Engineer: The target is a PemK-like, MazF-like toxin of a type II toxin-antitoxin system from Roseobacteraceae: MLDTTTTILAMTPAWQDHLAPGDIVSFRFPVRKAKPGDRPKPRPCLVLEVEEMAGKRFALIAYGTSSPRRANWGEEVHALHEDDFPTFGLDCPTRFIGKRRMMVSLDNSGFAICRDTGSPVLGQLSGGPAERLLAVRARIQAKRDIAAERLAERRRRRTANLVVERRQSKRVVKGEGAA

The starting design is a 71-residue minibinder: MITKESVVALYKSYPDDLSDLDRFRLMMKALGEFVEEHEVSDEEASQLVEAIEDLYQEALAADDDWYEDDE

This is the structural model for those sequences.
């Protein structure tokens, strides 16, 4: 008697090993006006990054919407051409909003697994949208680099302040009898 | 032993101008280093990852600027 639960516990699903930037996945992305007790509906989300942290794999995924409203922030990837939809796994024009992104474990229950394939992967970007994704990822990485630089500068300033405080404390102690 | 309270305290200790994603990444890096340096069971490590993910999800849910209206 074979048990698919045992397979899941013993091995990672193949889609998790191959997940890559540019993949489009079905995920229950949180929304502001979800009803109490209801899970969000599955929607196409664009994989921006895949990274390993603390021995577990994570995906940074961007919210996908069929709304024609534009955010105009330069972090959107658009899938607008009907000829692309079958390859992308889409049924309508979609905007992937890079600013509305979240990091999720690949084991997150929000991934909507297709029973027939065992995978949440709907398709993969190609052509112009894939080229646009490269630009969006570069912009996101630049912001990450700036944040890392600011954190490193704070650590240097904190360390420098501790050295100054130690020198001032030693001078005060040595000048104890001068007062 | 790492507790949920200490995870919350560490999350809040990062600079206020870091994004929730940056805080999450730093927390996960710190956890990975801790797990490598100490005897932490797989179950214990998984529980700590879940605690950090829950904190991150709560922070995102509270961030009005992160949401955009959906269709």
């Amino acid at each position: 008697m074979l048990d698919t639960t045992t397979t899941i516990l013993a091995m990672t699903p193949a889609w998790q090993d191959h997940l890559a930037p540019g993949d489009i996945v079905s995920f229950r992305f949180p929304v502001r006006k979800a009803k109490p007790g209801d899970r969000p509906k599955p929607r196409p989300c664009l994989v921006l990054e895949v990274e390993e942290m603390a021995g577990k794999r994570f995906a940074l995924i961007a919210y996908g919407t069929s709304s024609p409203r534009r955010a105009n922030w330069g972090e959107e990837v658009h899938a607008l051409h009907e000829d692309d939809f079958p390859t992308f796994g889409l049924d309508c024009p979609t905007r992937f909003i890079g600013k509305r992104r979240m990091m999720v474990s690949l084991d997150n229950s929000g991934f909507a697994i297709c029973r027939d394939t065992g995978s949440p992967v709907l398709g993969q970007l190609s052509g112009g949208p894939a080229e646009r994704l490269l630009a969006v990822r570069a912009r996101i990485q630049a912001k990450r680099d700036i944040a890392a630089e600011r954190l490193a500068e704070r650590r240097r300033r904190r360390t420098a302040n501790l050295v100054v405080e130690r020198r001032q404390s030693k001078r005060v102690v040595k000048g104890e009898g001068a007062a | 032993m790492i507790t949920k309270e200490s995870v919350v305290a560490l999350y809040k200790s990062y600079p206020d101008d870091l994004s929730d994603l940056d805080r999450f990444r730093l927390m996960m890096k710190a956890l990975g280093e801790f797990v490598e340096e100490h005897e932490v069971s797989d179950e214990e490590a998984s529980q700590l990852v879940e605690a950090i993910e829950d904190l991150y999800q709560e922070a995102l849910a509270a961030d009005d600027d992160w949401y955009e209206d959906d269709e």

Where do they meet?

Analyst: The binder's second and third helices lie across target strands bearing M53, F58, M102 and M103, beside a target helix carrying R144 and L151. Its acidic tail reaches the target loop from F29 to R32. Every structure and outcome here is a computed prediction, unconfirmed by experiment.

Engineer: The first round is E71D. This terminal glutamate only grazes target R43, Y63, T65 and S67. What happens?

Analyst: By the model, the design is about as likely to bind as before. D71 forms a salt bridge with target R43 and hydrogen bonds to Y63 and T65, while binder E53 loses its bond to the S105 backbone, perhaps offsetting that. The start remains the incumbent.

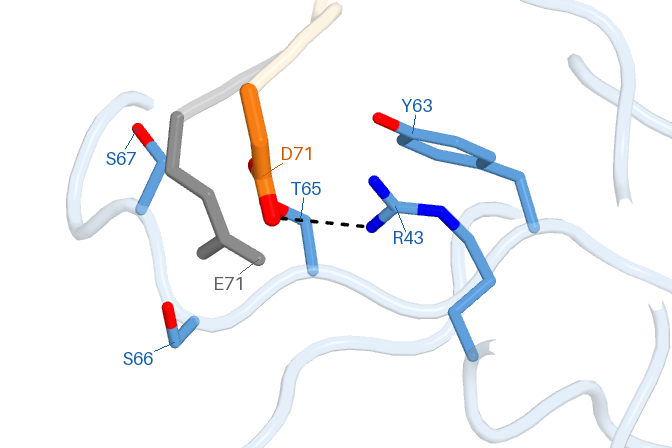
E71D near target R43, Y63 and T65, with the old side chain gray, the new one orange and target residues blue. Throughout, dashed lines are the polar contacts of just the one model drawn; the text goes by what most predictions agree on, which may be fewer bonds.

Engineer: What about D22E, in helix 2, where the aspartate brushes target A147?

Analyst: The model finds this design more likely to bind, and it becomes the incumbent. E22 still only brushes A147, so its own contacts don't explain the gain. Elsewhere, binder E53 adds a hydrogen bond to target S105.

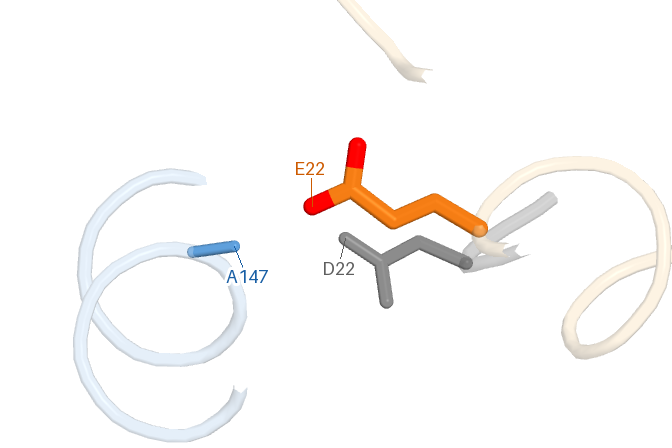
D22E beside target A147.

Engineer: Binder W66, in the tail, rests against target F29, R100, R101 and M102. How does W66V fare?

Analyst: Binding becomes less likely, by the model, so the swap is dropped. Valine makes no lasting contact, and binder Y67 and D70 lose contacts too. The broad ring probably anchors the surrounding tail.

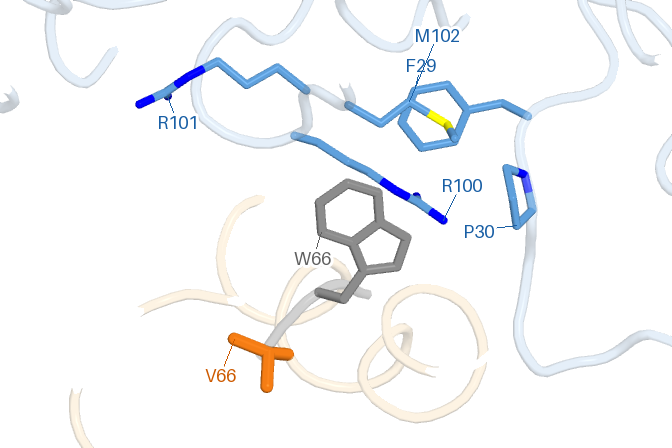
W66V with target F29, R100, R101 and M102.

Engineer: And W66F/E68S, changing that same tryptophan and a tail glutamate with no stable partner?

Analyst: The predicted chance of binding is essentially unchanged, and the incumbent stays. F66 keeps contact with target F29, R100 and M102, while S68 skims R32. Set beside valine, this suggests a smaller aromatic ring can serve at 66, though the swaps aren't separated.

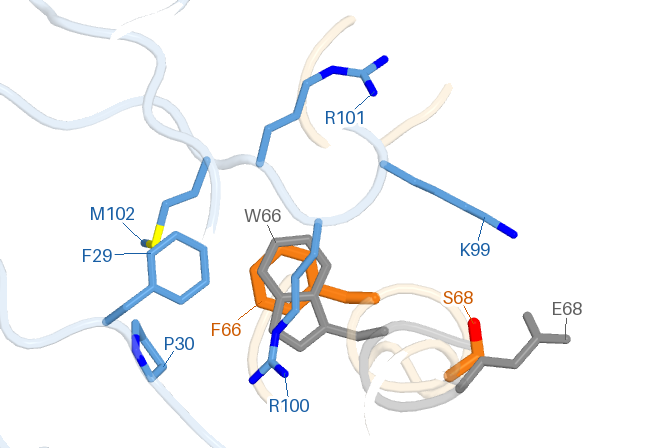
W66F/E68S near target F29, R100 and M102.

Engineer: D64W replaces a tail aspartate that hardly reaches target R32. What follows?

Analyst: The design is less likely to bind, by the model, and is set aside. W64 settles on target F29 and R100, and binder W66 loses both. The tryptophans appear to compete for one patch.

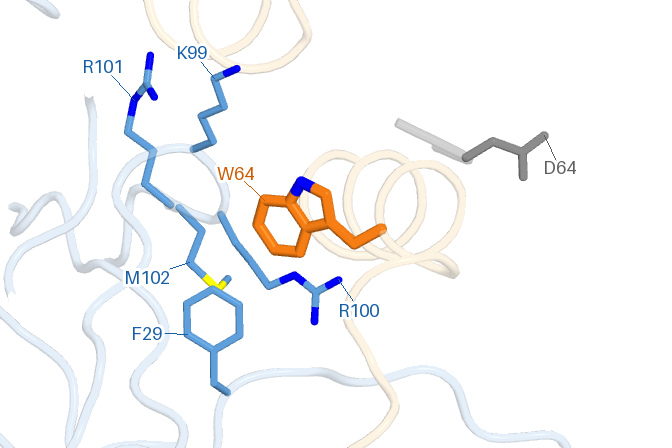
D64W near target F29 and R100, with the old binder overlaid on the new pose.

Engineer: Binder E53, in helix 3, hydrogen bonds to target S105, including its backbone, and to N108. What does E53L do?

Analyst: It lowers the modelled likelihood of binding and isn't kept. Leucine leans on target F58 and the binder shifts. A hydrocarbon side chain cannot accept hydrogen bonds, which probably removes a point of alignment.

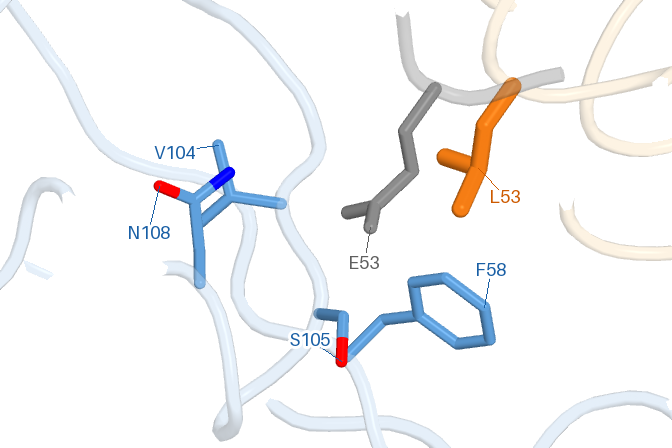
E53L among target F58, S105 and N108.

Engineer: Next is L21I/D70T. Binder L21 sits on target M103, and D70 pairs with target R100 and bonds through its backbone to R69.

Analyst: That design is far less likely to bind, by the model, so neither swap stays. I21 contacts target R101 instead, and T70 lies against I97 and R100 without a salt bridge. Either altered hydrophobic packing or the missing charge could be responsible.

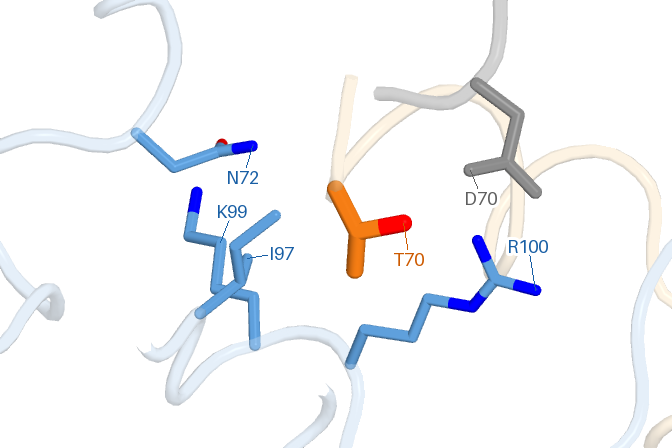
D70T near target I97 and R100, with the old binder overlaid on the new pose.

Engineer: How about E22D/Y56M? Binder E22 grazes target A147, while Y56, in helix 3, covers M102 and M103 and hydrogen bonds to the M103 backbone.

Analyst: Predicted binding becomes much less likely, and the pair is discarded. D22 skims target I140, K143 and R144, and M56 keeps only M102. The binder moves, pulling its F24 off target M53 and F58. Losing tyrosine's bond plausibly hurts, but the earlier gain at 22 is also undone.

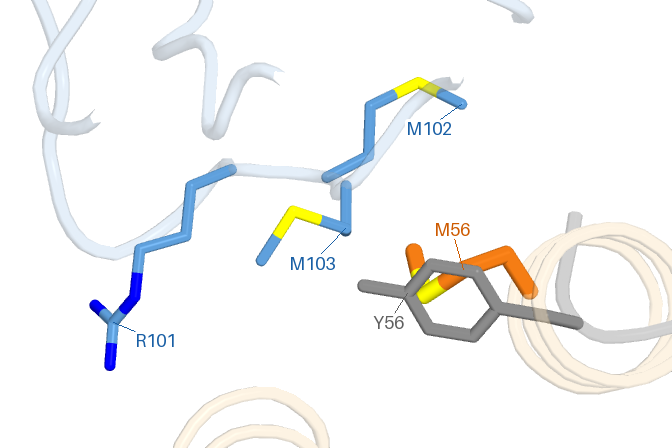
Y56M beside target R101, M102 and M103.

Engineer: G32E adds a side chain in helix 2, where glycine scarcely meets target A54. Any effect?

Analyst: The model rates it about equally likely to bind, leaving the incumbent in place. E32 touches A54 and bonds to its backbone, but binder F24 and W66 shed contacts, so the changes may cancel.

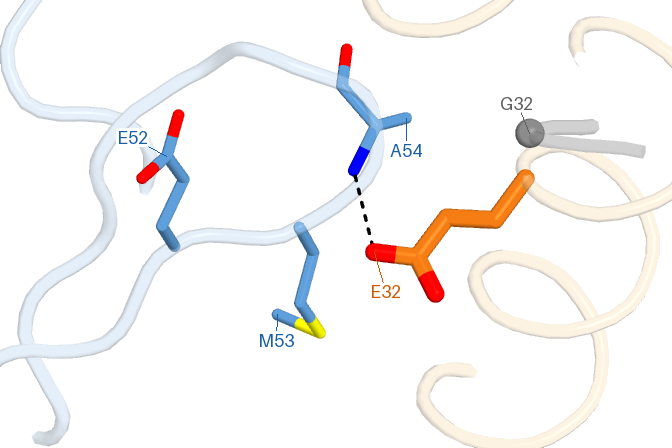
G32E next to target M53 and A54.

Engineer: Then M28I/Y67F. Binder M28, in helix 2, lies on target M53 and F58, and Y67 on target V31 and R32.

Analyst: This one is more likely to bind, by the model, and is the new incumbent, still carrying D22E. I28 keeps the same partners. F67 nestles among target F29, V31, Y63 and R100, with a backbone-to-backbone bond to R32. Without its hydroxyl, the ring may suit this partly hydrophobic patch better, though I28 could contribute too.

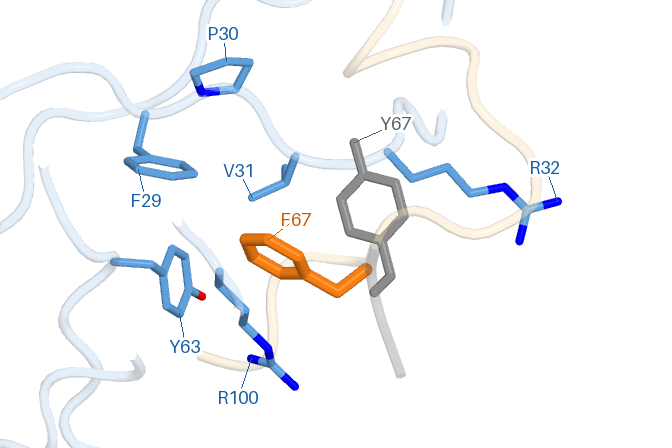
Y67F among target F29, V31, R32, Y63 and R100.

Engineer: E53D shortens the binder glutamate bonded to target S105 and N108, keeping its charge. What does the model say?

Analyst: The design is far less likely to bind, and the swap is rejected. No reliable pose emerges. Aspartate is one carbon shorter, so reach probably matters beyond charge alone.

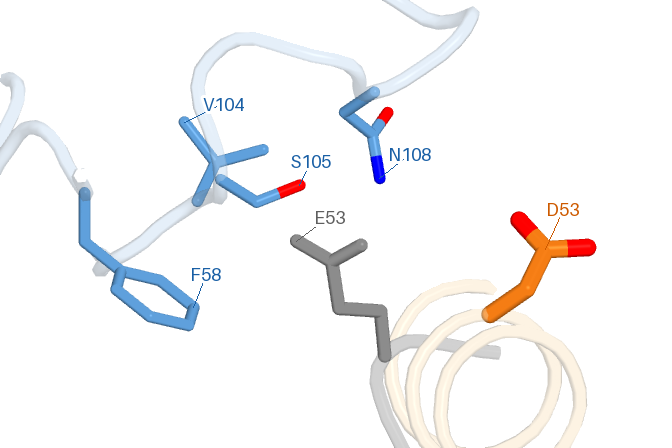
E53D near target S105 and N108, with the variant overlaid on the earlier design's pose.

Engineer: What of Q57R/D70L? Binder Q57, in helix 3, touches target P30 and M102. D70 now bonds to target Y63 and T65 as well as pairing with R100.

Analyst: Together they make binding less likely, by the model, and aren't retained. R57 bonds to the target R28 backbone and keeps P30 but leaves M102. L70 stays against Y63, T65 and R100, without the salt bridge. Adding positive charge and removing negative charge may both suit this arginine-rich surface poorly.

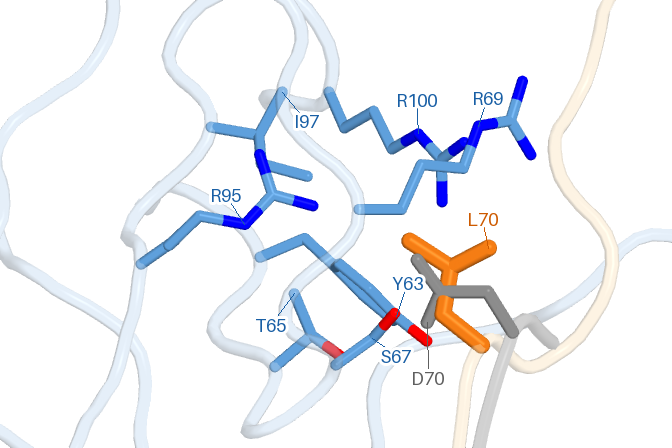
D70L with target Y63, T65 and R100.

Engineer: Y56H puts a smaller ring where binder tyrosine covers target M102 and M103 and bonds to the M103 backbone. The result?

Analyst: The modelled chance of binding falls sharply, so tyrosine stays. H56 keeps the hydrogen bond and M102 but loses the packing against M103, as methionine did. The bond alone seems insufficient without the larger ring's coverage.

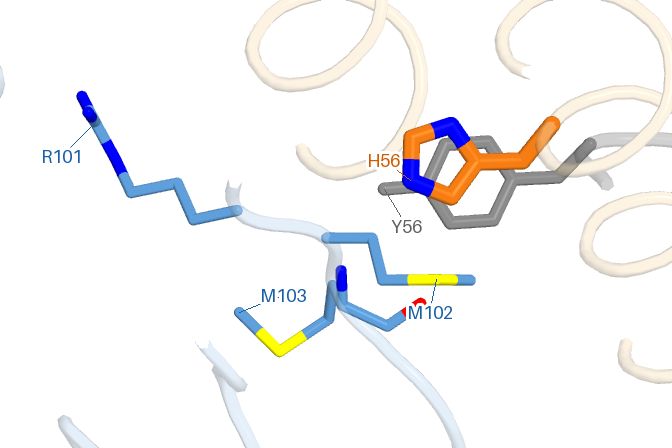
Y56H alongside target M102 and M103.

Engineer: Consider E53D/W66F. Binder E53 holds target S105 and N108, while W66 now contacts target F29, V31, R32 and R100 and bonds to the P30 backbone.

Analyst: It is much less likely to bind, by the model, and goes no further. The prediction settles on no dependable arrangement. E53D did that alone, so this says little about F66.

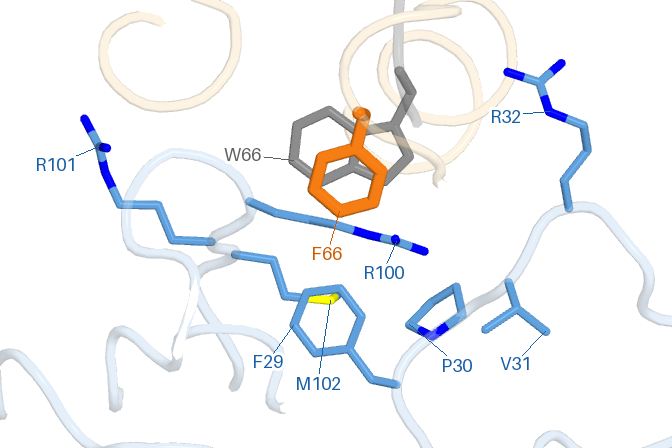
W66F near target F29, P30, V31, R32 and R100.

Engineer: Binder R25, in helix 2, forms a salt bridge with target E51 and touches M103, but also sits against the like-charged R144. How does R25L turn out?

Analyst: Far less likely to bind, the model says, so arginine remains. Leucine barely reaches target R144 and A147, and the binder shifts, its L21 leaving M103 and its F24 leaving F58. The salt bridge probably positions this helix and outweighs any repulsion.

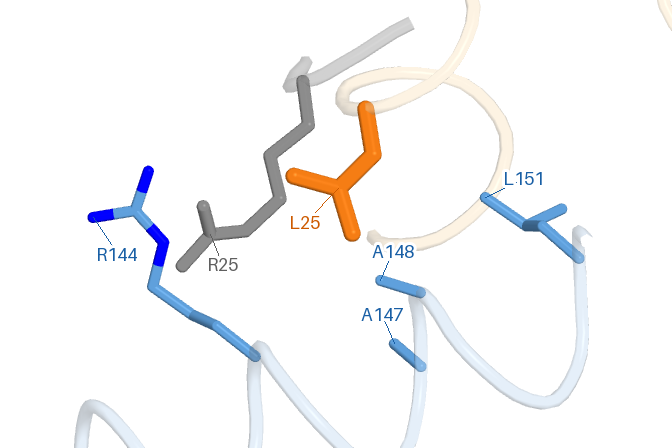
R25L near target R144 and A147, with the old binder overlaid on the new pose.

Engineer: And E53L on the present incumbent, again replacing the partner of target S105 and N108?

Analyst: This time the predicted likelihood of binding drops steeply, and the swap is again dropped. No trustworthy pose appears. The changes at binder 28 and 67 apparently cannot compensate for the missing hydrogen bonds.

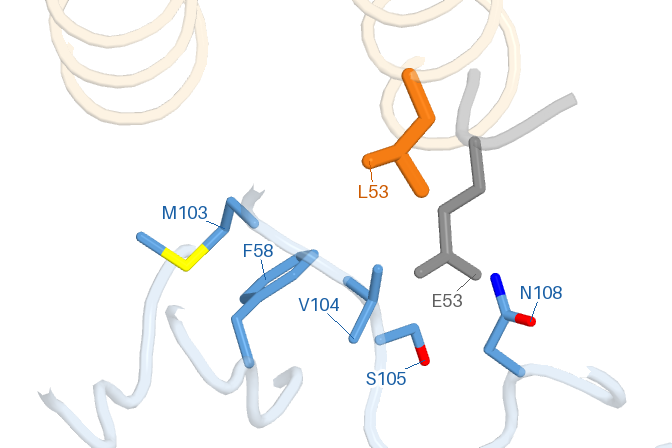
E53L with target F58, S105 and N108.

Engineer: V49I/Q57R alters helix 3, where binder V49 meets target K56 and F58, and Q57 meets P30 and M102. What comes of it?

Analyst: By the model, this design is less likely to bind, and the incumbent holds. I49 keeps the same partners. R57 bonds to target N108 and the R28 backbone but again leaves M102, while binder W66 and F67 lose some contacts. Both Q57R designs fall back, which casts suspicion on arginine without isolating it.

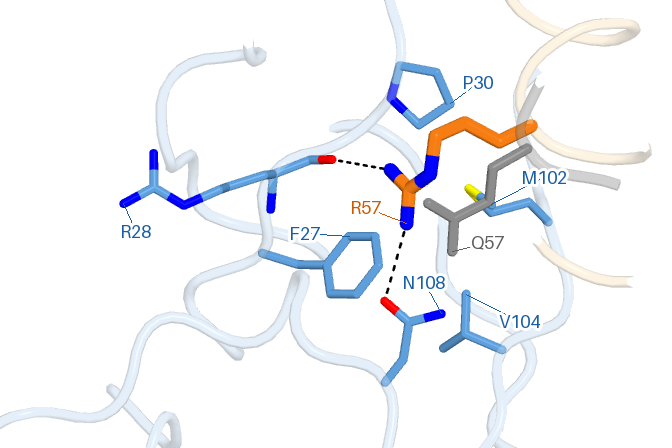
Q57R among target R28, P30, M102 and N108.

Engineer: What about E53D/F67Y? Binder E53 bonds to target S105 and N108, and F67 sits among F29, V31, Y63 and R100.

Analyst: The model makes it far less likely to bind, and neither swap is kept. D53 reaches N108 but not S105, and Y67 retains only R100. E53D is damaging enough alone that the hydroxyl's share is unclear.

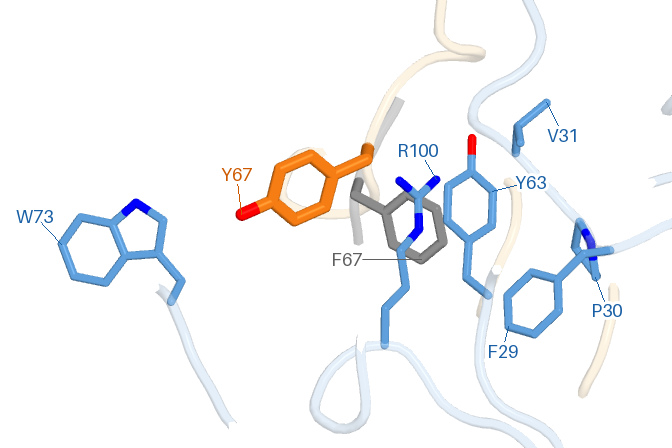
F67Y near target F29, V31, Y63 and R100.

Engineer: Which design is best overall?

Analyst: The one carrying D22E/M28I/Y67F. By the model, it is far more likely to bind than the start, and its interface is predicted with confidence: MITKESVVALYKSYPDDLSDLERFRLMIKALGEFVEEHEVSDEEASQLVEAIEDLYQEALAADDDWFEDDE

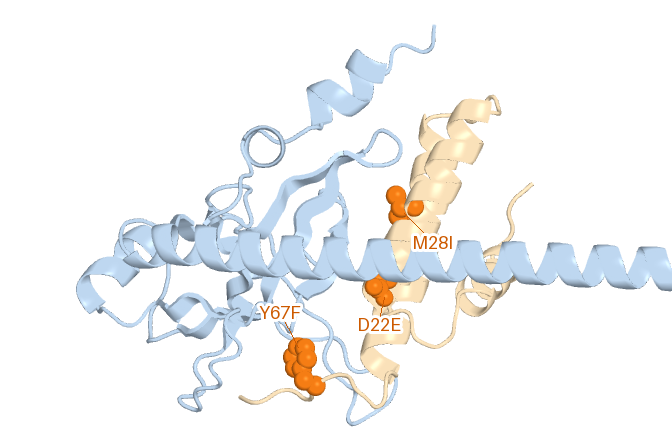
The final complex, with the target pale blue, the binder pale orange and side chains differing from the start as orange spheres.

Engineer: So what does this target want from a binder?

Analyst: The predictions favor glutamate at binder 53, long enough to reach target S105 and N108, tyrosine at 56, covering M102 and M103 while bonding to the backbone, and arginine at 25, paired with target E51. Hydrophobic residues at binder 21, 24 and 28 fill out the contact with target M53, F58 and M103. Glutamate is preferred to aspartate at 22, for unclear reasons.

In the tail, they favor an aromatic ring at 66 and, alongside I28, phenylalanine at 67, both against target F29 and V31. The acidic residues that follow pair with target R32, K41, R43 and R100.

They disfavor aspartate or leucine at 53, histidine at 56, leucine at 25, valine at 66 and a competing tryptophan at 64. Arginine at 57 and loss of the acid at 70 also look unfavorable, though those appear only in combination with other swaps.